The target was the hydrogenase maturation protease from Campylobacterales.

Target sequence: MRVIIGYGNELRGEDAFGVDTIKKLQKLCLKNTKLISMHQLTPEIVLELLEADEIIFIDACYNEKNHYALACSLTEQNTSNLSHHISPKTIIHMLKSLYANEPKFFIYSMMSKNFDEIEDIKRYNECVDSVAEKLAPKVDKAIFG

Starting antibody Fv, numbered sequentially along its heavy (H:) and light (L:) chains: VH: QVQLQESGPGLVKPSETLSLTCTVSGFSVRDYALHWVRQAPGKGLEWLGVIGLKGGTIYNTPFTSRLTISVDTSKNQFSLKLSSVTAADTAVYYCARSENSVFDHWGQGTLVTVSS VL: EIVLTQSPDFQSVTPKEKVTITCRASQSVLNWLHWYQQKPDQSPKLLIKHASTLESGIPSRFSGSGSGTDFTLTINSLEAEDAATYYCQQSFLFPNTFGQGTKLEIK

Predicted structure:
């Protein structure tokens, strides 16, 4: 089973990127995929990941230079200045160390410099669509909008 | 008004199963992680386990073979079953919910005594 | 498993004085450490969440500090009603764990 987690503060402008991407994915007919939206990652999310084969994390990262750049990596990008949350790597470590589960994982991040508003709605939505397209299997892409 | 309330028998015989129910109001058991914590008389707090939003469970290591936590969404309740009890299981049992991994609301607690 | 060690186990304190209670984690818990107050025959009550955030409705004489492995709960100008047992709790890893408790009494 694939689990896709989009997280961020929906009230802080472009920090909603992970959550908005989940909303886009919910409109697709994805097979064998669990979609989760949350304000921030917490240690308790492990309860939802015990049987996952693959985990996709989607967030926004503060970056003044590369606004609307998209990254896909096995490591966290520049995190929000609000660094009270648990990282994707910590969650993956917990699964491996405590539950004998070693899923594949990827982190999709949109670089943003505006956590007060969505500065360019057209480009923001293009980023949402780009990540959603990459995560949709080719059969599911027949529901192209 | 967020409220949690434990209920169940206050006396359980050794080797039997301790069974408690937590009835909640002001929120849905579907929306929060739900925990059981106990406190032996004169002792500290001991975390027993948690059930997540989709029914995944994690139990504290000493209890993995004896503890079952379950949820009944239709009754807005969750429960604890602890099998093969001994006098060492005599404690006040608390249900609690967590938000952002913090126990923000607790039940009043119920004393369970294990005695012949 | 993450072990939390509180210090002191017990303290007798004069009203209006400053009280400091420490909690040391056996490994880093970042800021996923919380403080609870428990009065006799009552359930625990959340005081401080995420190391330093005061819970709504808790008097401002309570504060928390620290991160990683070393955490402190401070009660500035102790009141008689603050006589209780105080617990730290980490939620960074399962199993979640509590410190052994610190009992405060009023002289």
């Amino acid at each position: 089973m694939r689990v896709i987690i989009g997280y961020g503060n929906e009230l802080r402008g472009e920090d909603a990127f992970g959550v908005d991407t989940i909303k886009k994915l919910q409109k697709l007919c994805l097979k064998n995929t669990k979609l989760i939206s949350m304000h921030q990652l917490t240690p308790e999310i492990v309860l939802e990941l015990l049987e996952a084969d693959e985990i996709i994390f989607i967030d926004a990262c503060y970056n003044e230079k590369n606004h609307y750049a998209l990254a896909c990596s096995l490591t966290e990008q520049n995190t929000s200045n609000l660094s009270h949350h648990i990282s994707p790597k910590t969650i993956i470590h917990m699964l491996k160390s405590l539950y004998a589960n070693e899923p594949k994982f990827f982190i999709y991040s949109m670089m943003s410099k505006n956590f007060d508003e969505i500065e360019d709605i057209k480009r923001y939505n293009e980023c949402v669509d780009s990540v959603a397209e990459k995560l949709a299997p080719k059969v599911d892409k027949a529901i192209f909008g | 008004q967020v409220q949690l309330q434990e209920s169940g028998p206050g006396l359980v015989k050794p080797s039997e199963t301790l069974s408690l129910t937590c009835t909640v109001s002001g929120f849905s058991v579907r929306d929060y992680a739900l925990h059981w914590v106990r406190q032996a008389p004169g002792k500290g707090l001991e975390w027993l386990g948690v059930i997540g939003l989709k029914g995944g469970t994690i139990y504290n290591t000493p209890f993995t073979s004896r503890l079952t936590i379950s949820v009944d969404t239709s009754k807005n309740q969750f429960s604890l079953k602890l099998s093969s009890v001994t006098a060492a299981d005599t404690a006040v049992y608390y249900c609690a919910r967590s938000e952002n991994s913090v126990f923000d609301h607790w039940g009043q607690g119920t004393l369970v005594t294990v005695s012949s | 498993e993450i072990v939390l060690t509180q210090s002191p186990d017990f303290q007798s304190v004069t009203p209006k004085e400053k009280v400091t209670i420490t909690c040391r984690a056996s490994q880093s818990v970042l800021n996923w450490l919380h403080w609870y107050q428990q009065k006799p025959d009552q359930s625990p009550k959340l005081l401080i969440k995420h190391a330093s955030t005061l819970e709504s409705g808790i008097p401002s004489r309570f504060s928390g500090s620290g991160s990683g492995t070393d955490f402190t709960l401070t009660i500035n100008s102790l009141e008689a009603e603050d006589a209780a047992t105080y617990y730290c709790q980490q939620s960074f890893l399962f199993p979640n764990t509590f410190g052994q408790g610190t009992k405060l009494e009023i002289k």

All structures and binding outcomes here were computed, and none was checked by experiment.

The first candidate carried F to I at position L:94, in CDR-L3. The predicted outcome was a large loss of affinity. The phenylalanine had rested against target E44 and L47 (target residues take no prefix). With isoleucine, the antibody could not be placed reliably, so the ring's importance could only be inferred.

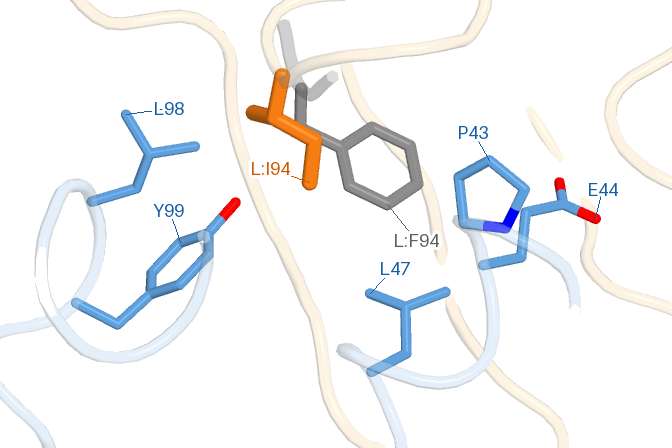
F to I at L:94, laid onto the earlier design's pose, with the old side chain gray, the new one orange and target P43, E44, L47, L98 and Y99 blue. The close-ups each come from a single predicted structure, whose polar contacts are dashed; the text follows the consensus of the predictions, so the two can differ.

The variant with S to R at position H:98, in CDR-H3, was predicted to bind far less strongly. The serine had hydrogen-bonded to E44. Arginine can pair with glutamate, but no dependable binding geometry emerged, perhaps because it needed more room than the site offered.

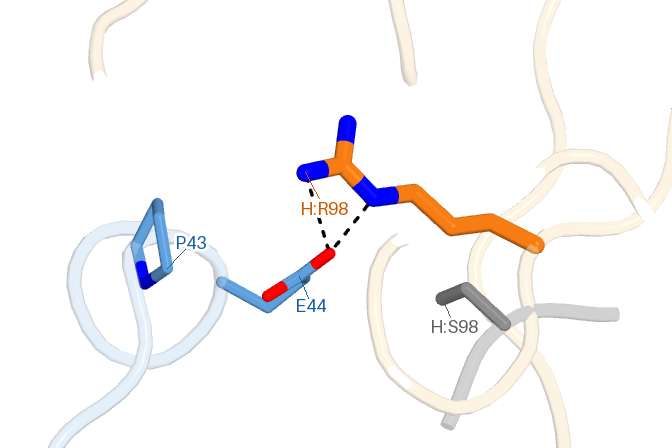
S to R at H:98, beside target P43 and E44.

Relative to the working design, still the starting sequence, V to L at position H:50 was expected to bind worse. This CDR-H2 valine had touched L47. The leucine variant's placement was uncertain, leaving no contacts to explain the loss.

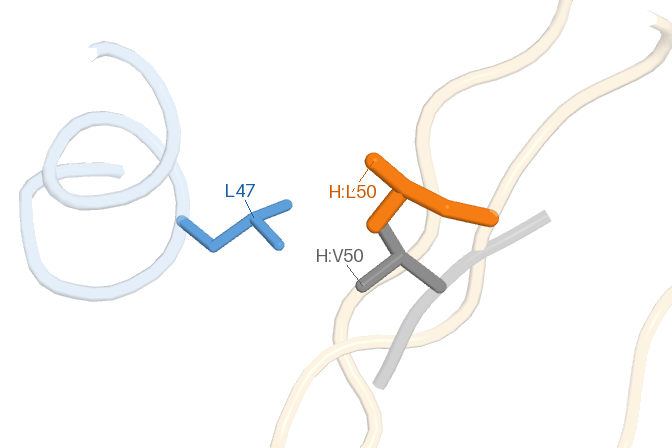
V to L at H:50, beside target L47.

The binder was next modified by A to Y at position H:33, in CDR-H1, and its predicted affinity rose sharply. Alanine had only grazed E44 and L47, whereas tyrosine lay against E44, L47 and E48 and hydrogen-bonded to E48. It apparently filled vacant space along the target helix. Elsewhere, H:L53 gained packing with E48, H:S101 a hydrogen bond to E44, and L:F94 contact with V46. This became the working design.

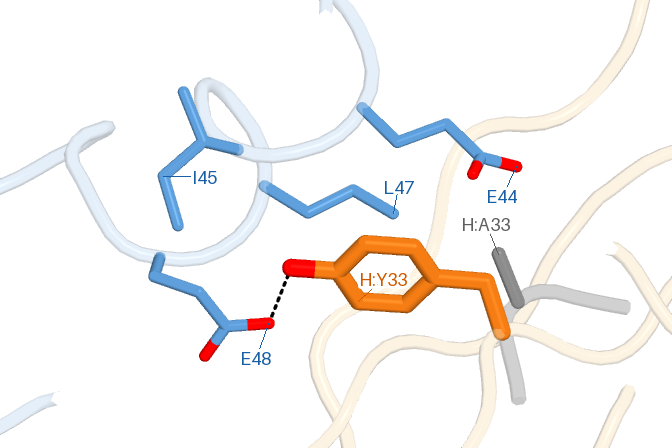
A to Y at H:33, with target E44, I45, L47 and E48.

For K to S at position H:54, in CDR-H2, the computed verdict was a gain in affinity. In the working design, the lysine had leaned on target K34, another positive residue. Serine hydrogen-bonded to K34 and E48, and its backbone also bonded to E48. A small, neutral, polar group plausibly suited these oppositely charged partners. The substitution was kept.

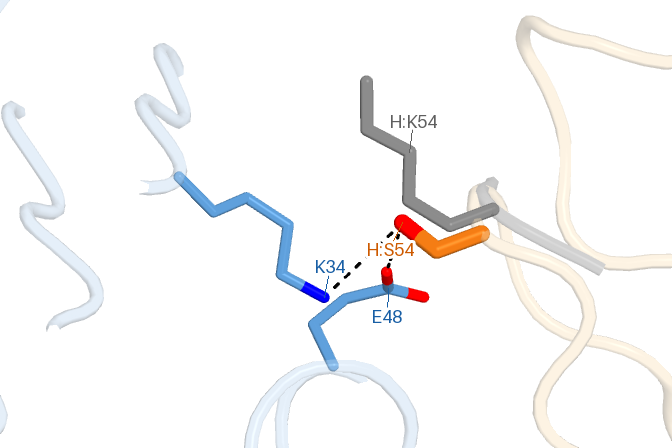
K to S at H:54, with target K34 and E48.

Another candidate carried F to L at position L:94. The predicted outcome was a loss of affinity. Where the ring had covered E44, V46 and L47, leucine merely brushed V46 and L98, and H:S101 lost its hydrogen bond to the E44 backbone. Hydrophobicity alone seemed insufficient here.

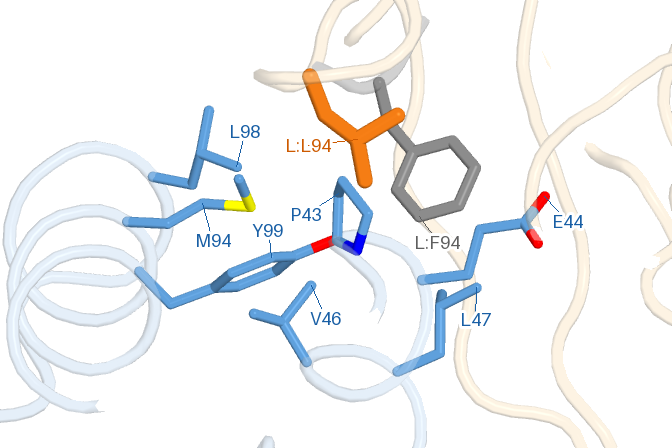
F to L at L:94, with target residues including E44, V46, L47 and L98.

The variant with S to D at position H:101, in CDR-H3, was predicted to bind less strongly. Serine had engaged E44 through side-chain and backbone hydrogen bonds. Aspartate kept those involving the backbones and reached P43, but it brought a negative charge close to E44. Repulsion probably outweighed the added packing.

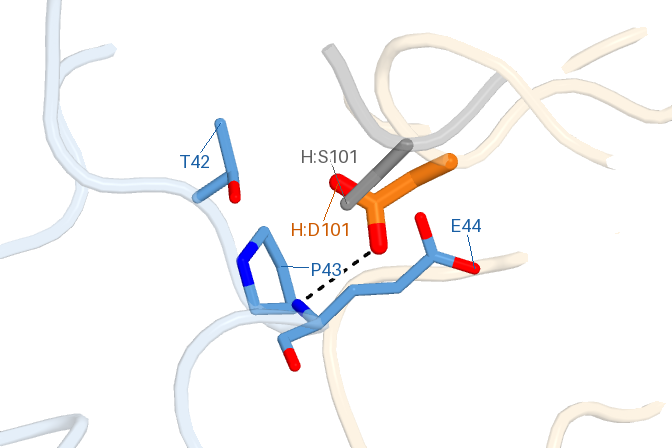
S to D at H:101, with target T42, P43 and E44.

Relative to the working design, W to F at position L:32, in CDR-L1, was expected to bind worse. Both rings met T42, P43 and I86, so the direct contacts did not explain the difference. However, L:F92 lost T90 and H:S101 lost its bond to the E44 backbone, suggesting that the larger ring helped seat neighbouring loops.

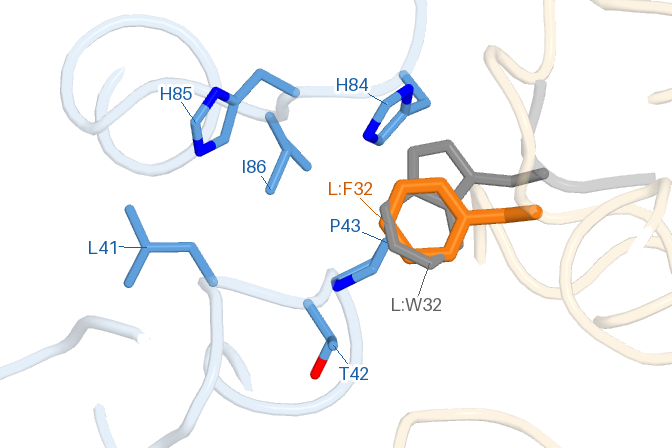
W to F at L:32, with target residues including T42, P43 and I86.

The binder was then modified by Y to A at position H:33, L to K at H:53 and S to K at H:54, and its modelled affinity fell steeply. Of the tyrosine's partners, alanine retained only E44. H:K53 kept the backbone bond to E48 but lost the packing, while H:K54 touched E48 without serine's hydrogen bonds. H:H35 and H:S101 also lost bonds to E44. Two earlier gains had been reversed, although no substitution's share of the loss could be separated.

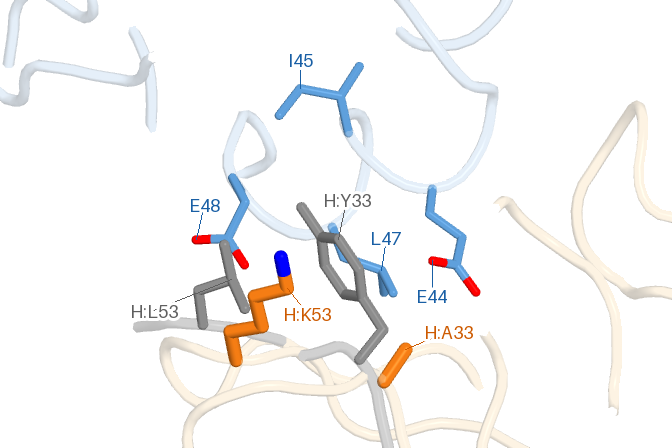
Y to A at H:33 and L to K at H:53, with target E44, I45, L47 and E48.

For N to S at position H:100, L to M at L:93 and F to I at L:94 together, the computed verdict was a loss in affinity. H:100 gave up a faint contact with T42, and L:93 loosened against target M94. L:I94 met M94 instead of E44, V46 and L47, and H:S101 lost its bond to the E44 backbone. The result agreed with earlier removals of the L:94 ring, though the other substitutions may have contributed.

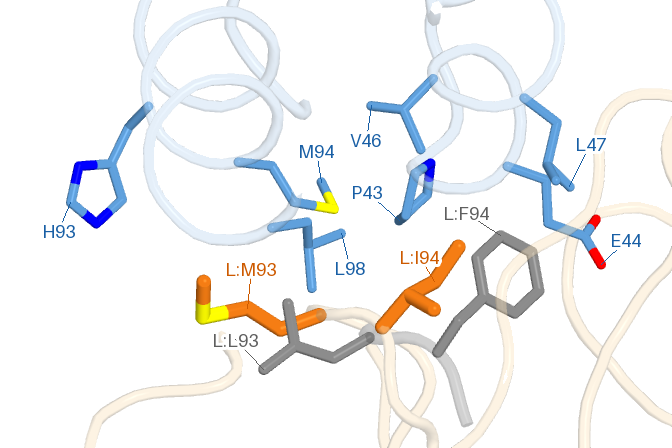
F to I at L:94 and L to M at L:93, with target residues including E44, V46, L47 and M94.

The next candidate combined F to I at position H:103, S to T at L:52 and L to I at L:93. The predicted outcome was a gain of affinity. Neither H:103 nor L:52 contacted the target consistently, before or after. L:93 shifted from M94 to L98, and neighbouring L:F94 gained packing and a backbone hydrogen bond with Y99, although H:S101 lost a bond to E44. CDR-L3 may have settled more favorably, but no single substitution could be credited. All three entered the working design.

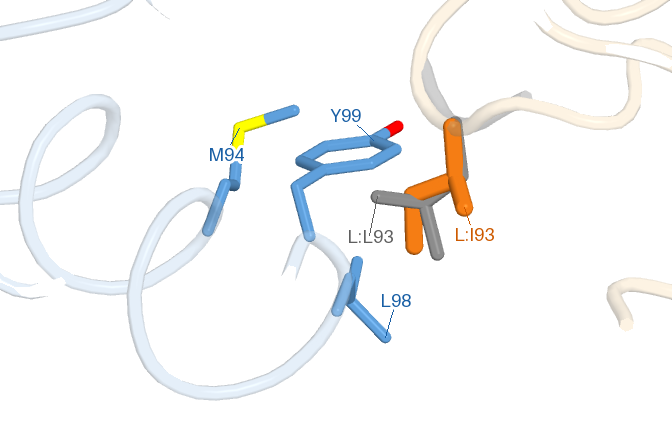
L to I at L:93, with target M94, L98 and Y99.

The variant with W to T at position L:32 was predicted to bind less strongly. Tryptophan had spanned T42, P43 and I86, whereas threonine reached only P43. H:N100 gained a backbone bond to E44, but H:H35 lost its bond there and H:I58 lost contact with target L50. As with phenylalanine, a smaller side chain seemed a poor replacement for the broad indole.

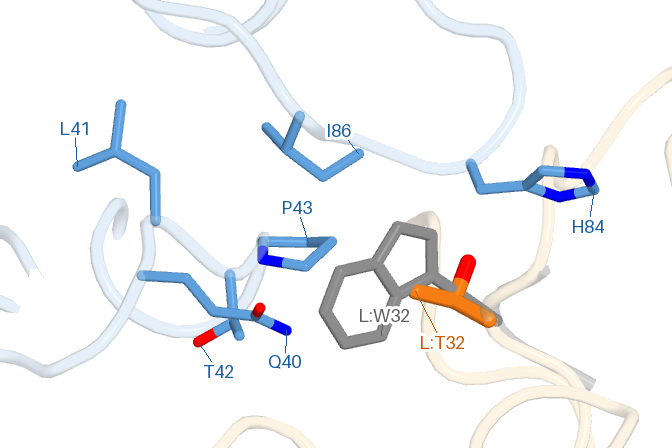
W to T at L:32, with target residues including T42, P43 and I86.

Relative to the working design, a candidate with V to W at position H:50, S to R at H:54 and F to Y at L:92 was expected to bind far worse. H:W50 touched E44 as well as L47. H:R54 formed a salt bridge with E48 but put positive charge near K34, and L:Y92 kept T90 while losing I86. Meanwhile, H:H35 lost its E44 bond, H:I58 left target L50, and L:F94 traded E44 for P43. Crowding and repulsion were plausible causes, but the combination isolated neither.

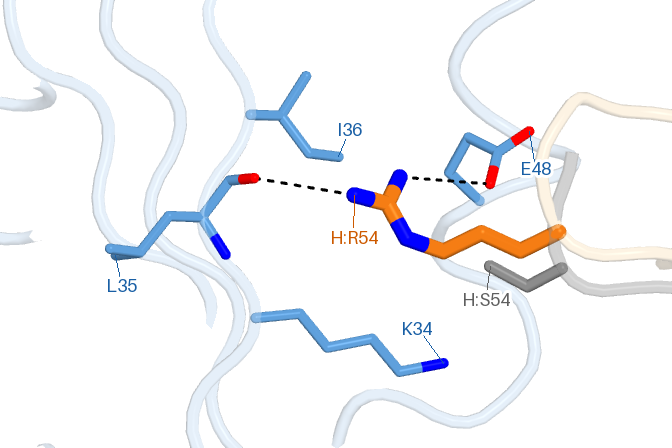
S to R at H:54, with target K34, L35, I36 and E48.

For F to Y at position L:94, the computed verdict was no real difference in affinity. Tyrosine preserved the packing against E44, V46, L47 and Y99, along with the backbone bond to Y99. E44 gained a bond from the H:N100 backbone and lost the one from H:H35. Set beside the leucine and isoleucine results, this suggested that the aromatic ring was what mattered. The working design kept phenylalanine.

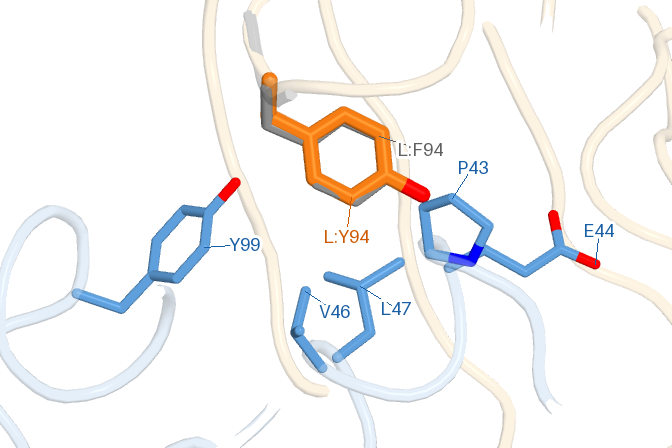
F to Y at L:94, with target P43, E44, V46, L47 and Y99.

A further candidate carried S to Y at position H:101. The predicted outcome was a large loss of affinity. Tyrosine pressed against T42 and E44 but made none of serine's hydrogen bonds. H:H35 also lost its bond to E44, and H:Y33 its packing with E48. The bulky ring probably disrupted the close fit around E44.

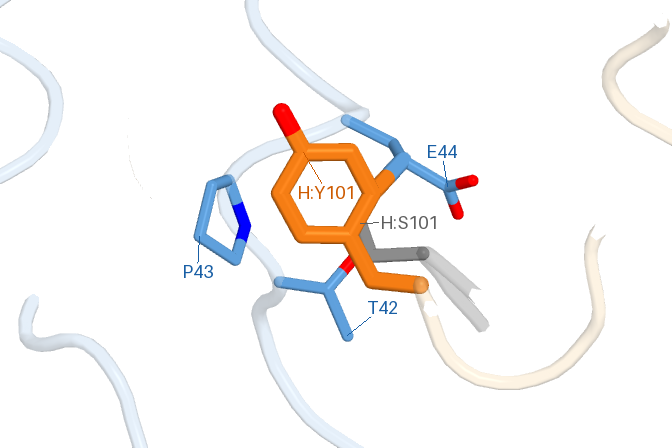
S to Y at H:101, with target T42, P43 and E44.

The best design overall therefore carried H:Y33, H:S54, H:I103, L:T52 and L:I93. It had a confidently modelled interface and was predicted to bind far better than the start.

Final sequence: VH: QVQLQESGPGLVKPSETLSLTCTVSGFSVRDYYLHWVRQAPGKGLEWLGVIGLSGGTIYNTPFTSRLTISVDTSKNQFSLKLSSVTAADTAVYYCARSENSVIDHWGQGTLVTVSS VL: EIVLTQSPDFQSVTPKEKVTITCRASQSVLNWLHWYQQKPDQSPKLLIKHATTLESGIPSRFSGSGSGTDFTLTINSLEAEDAATYYCQQSFIFPNTFGQGTKLEIK

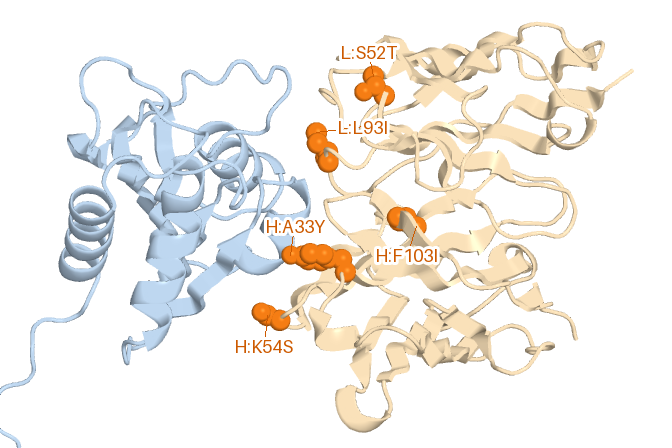
The whole final complex, with the target pale blue, the binder pale orange and side chains that differ from the start as orange spheres.

The predictions favored a binder that gripped the target helix from P43 to E48 with aromatic rings and small polar groups. Tyrosine at H:33 and phenylalanine or tyrosine at L:94 supplied the rings, while H:H35, H:S98 and H:S101 hydrogen-bonded to E44. Serine at H:54 bridged K34 and E48, with H:L53 also holding E48. Around this core, the favored design had tryptophan at L:32 over T42, P43 and I86, valine at H:50 against L47, and further hydrophobic contacts from H:I58, L:F92 and L:I93.

The predictions disfavored leucine or isoleucine at L:94, smaller residues at L:32 or H:33, and larger ones at H:50, H:98 or H:101. They also argued against placing like charges together, whether an acid at H:101 beside E44 or a base at H:54 beside K34.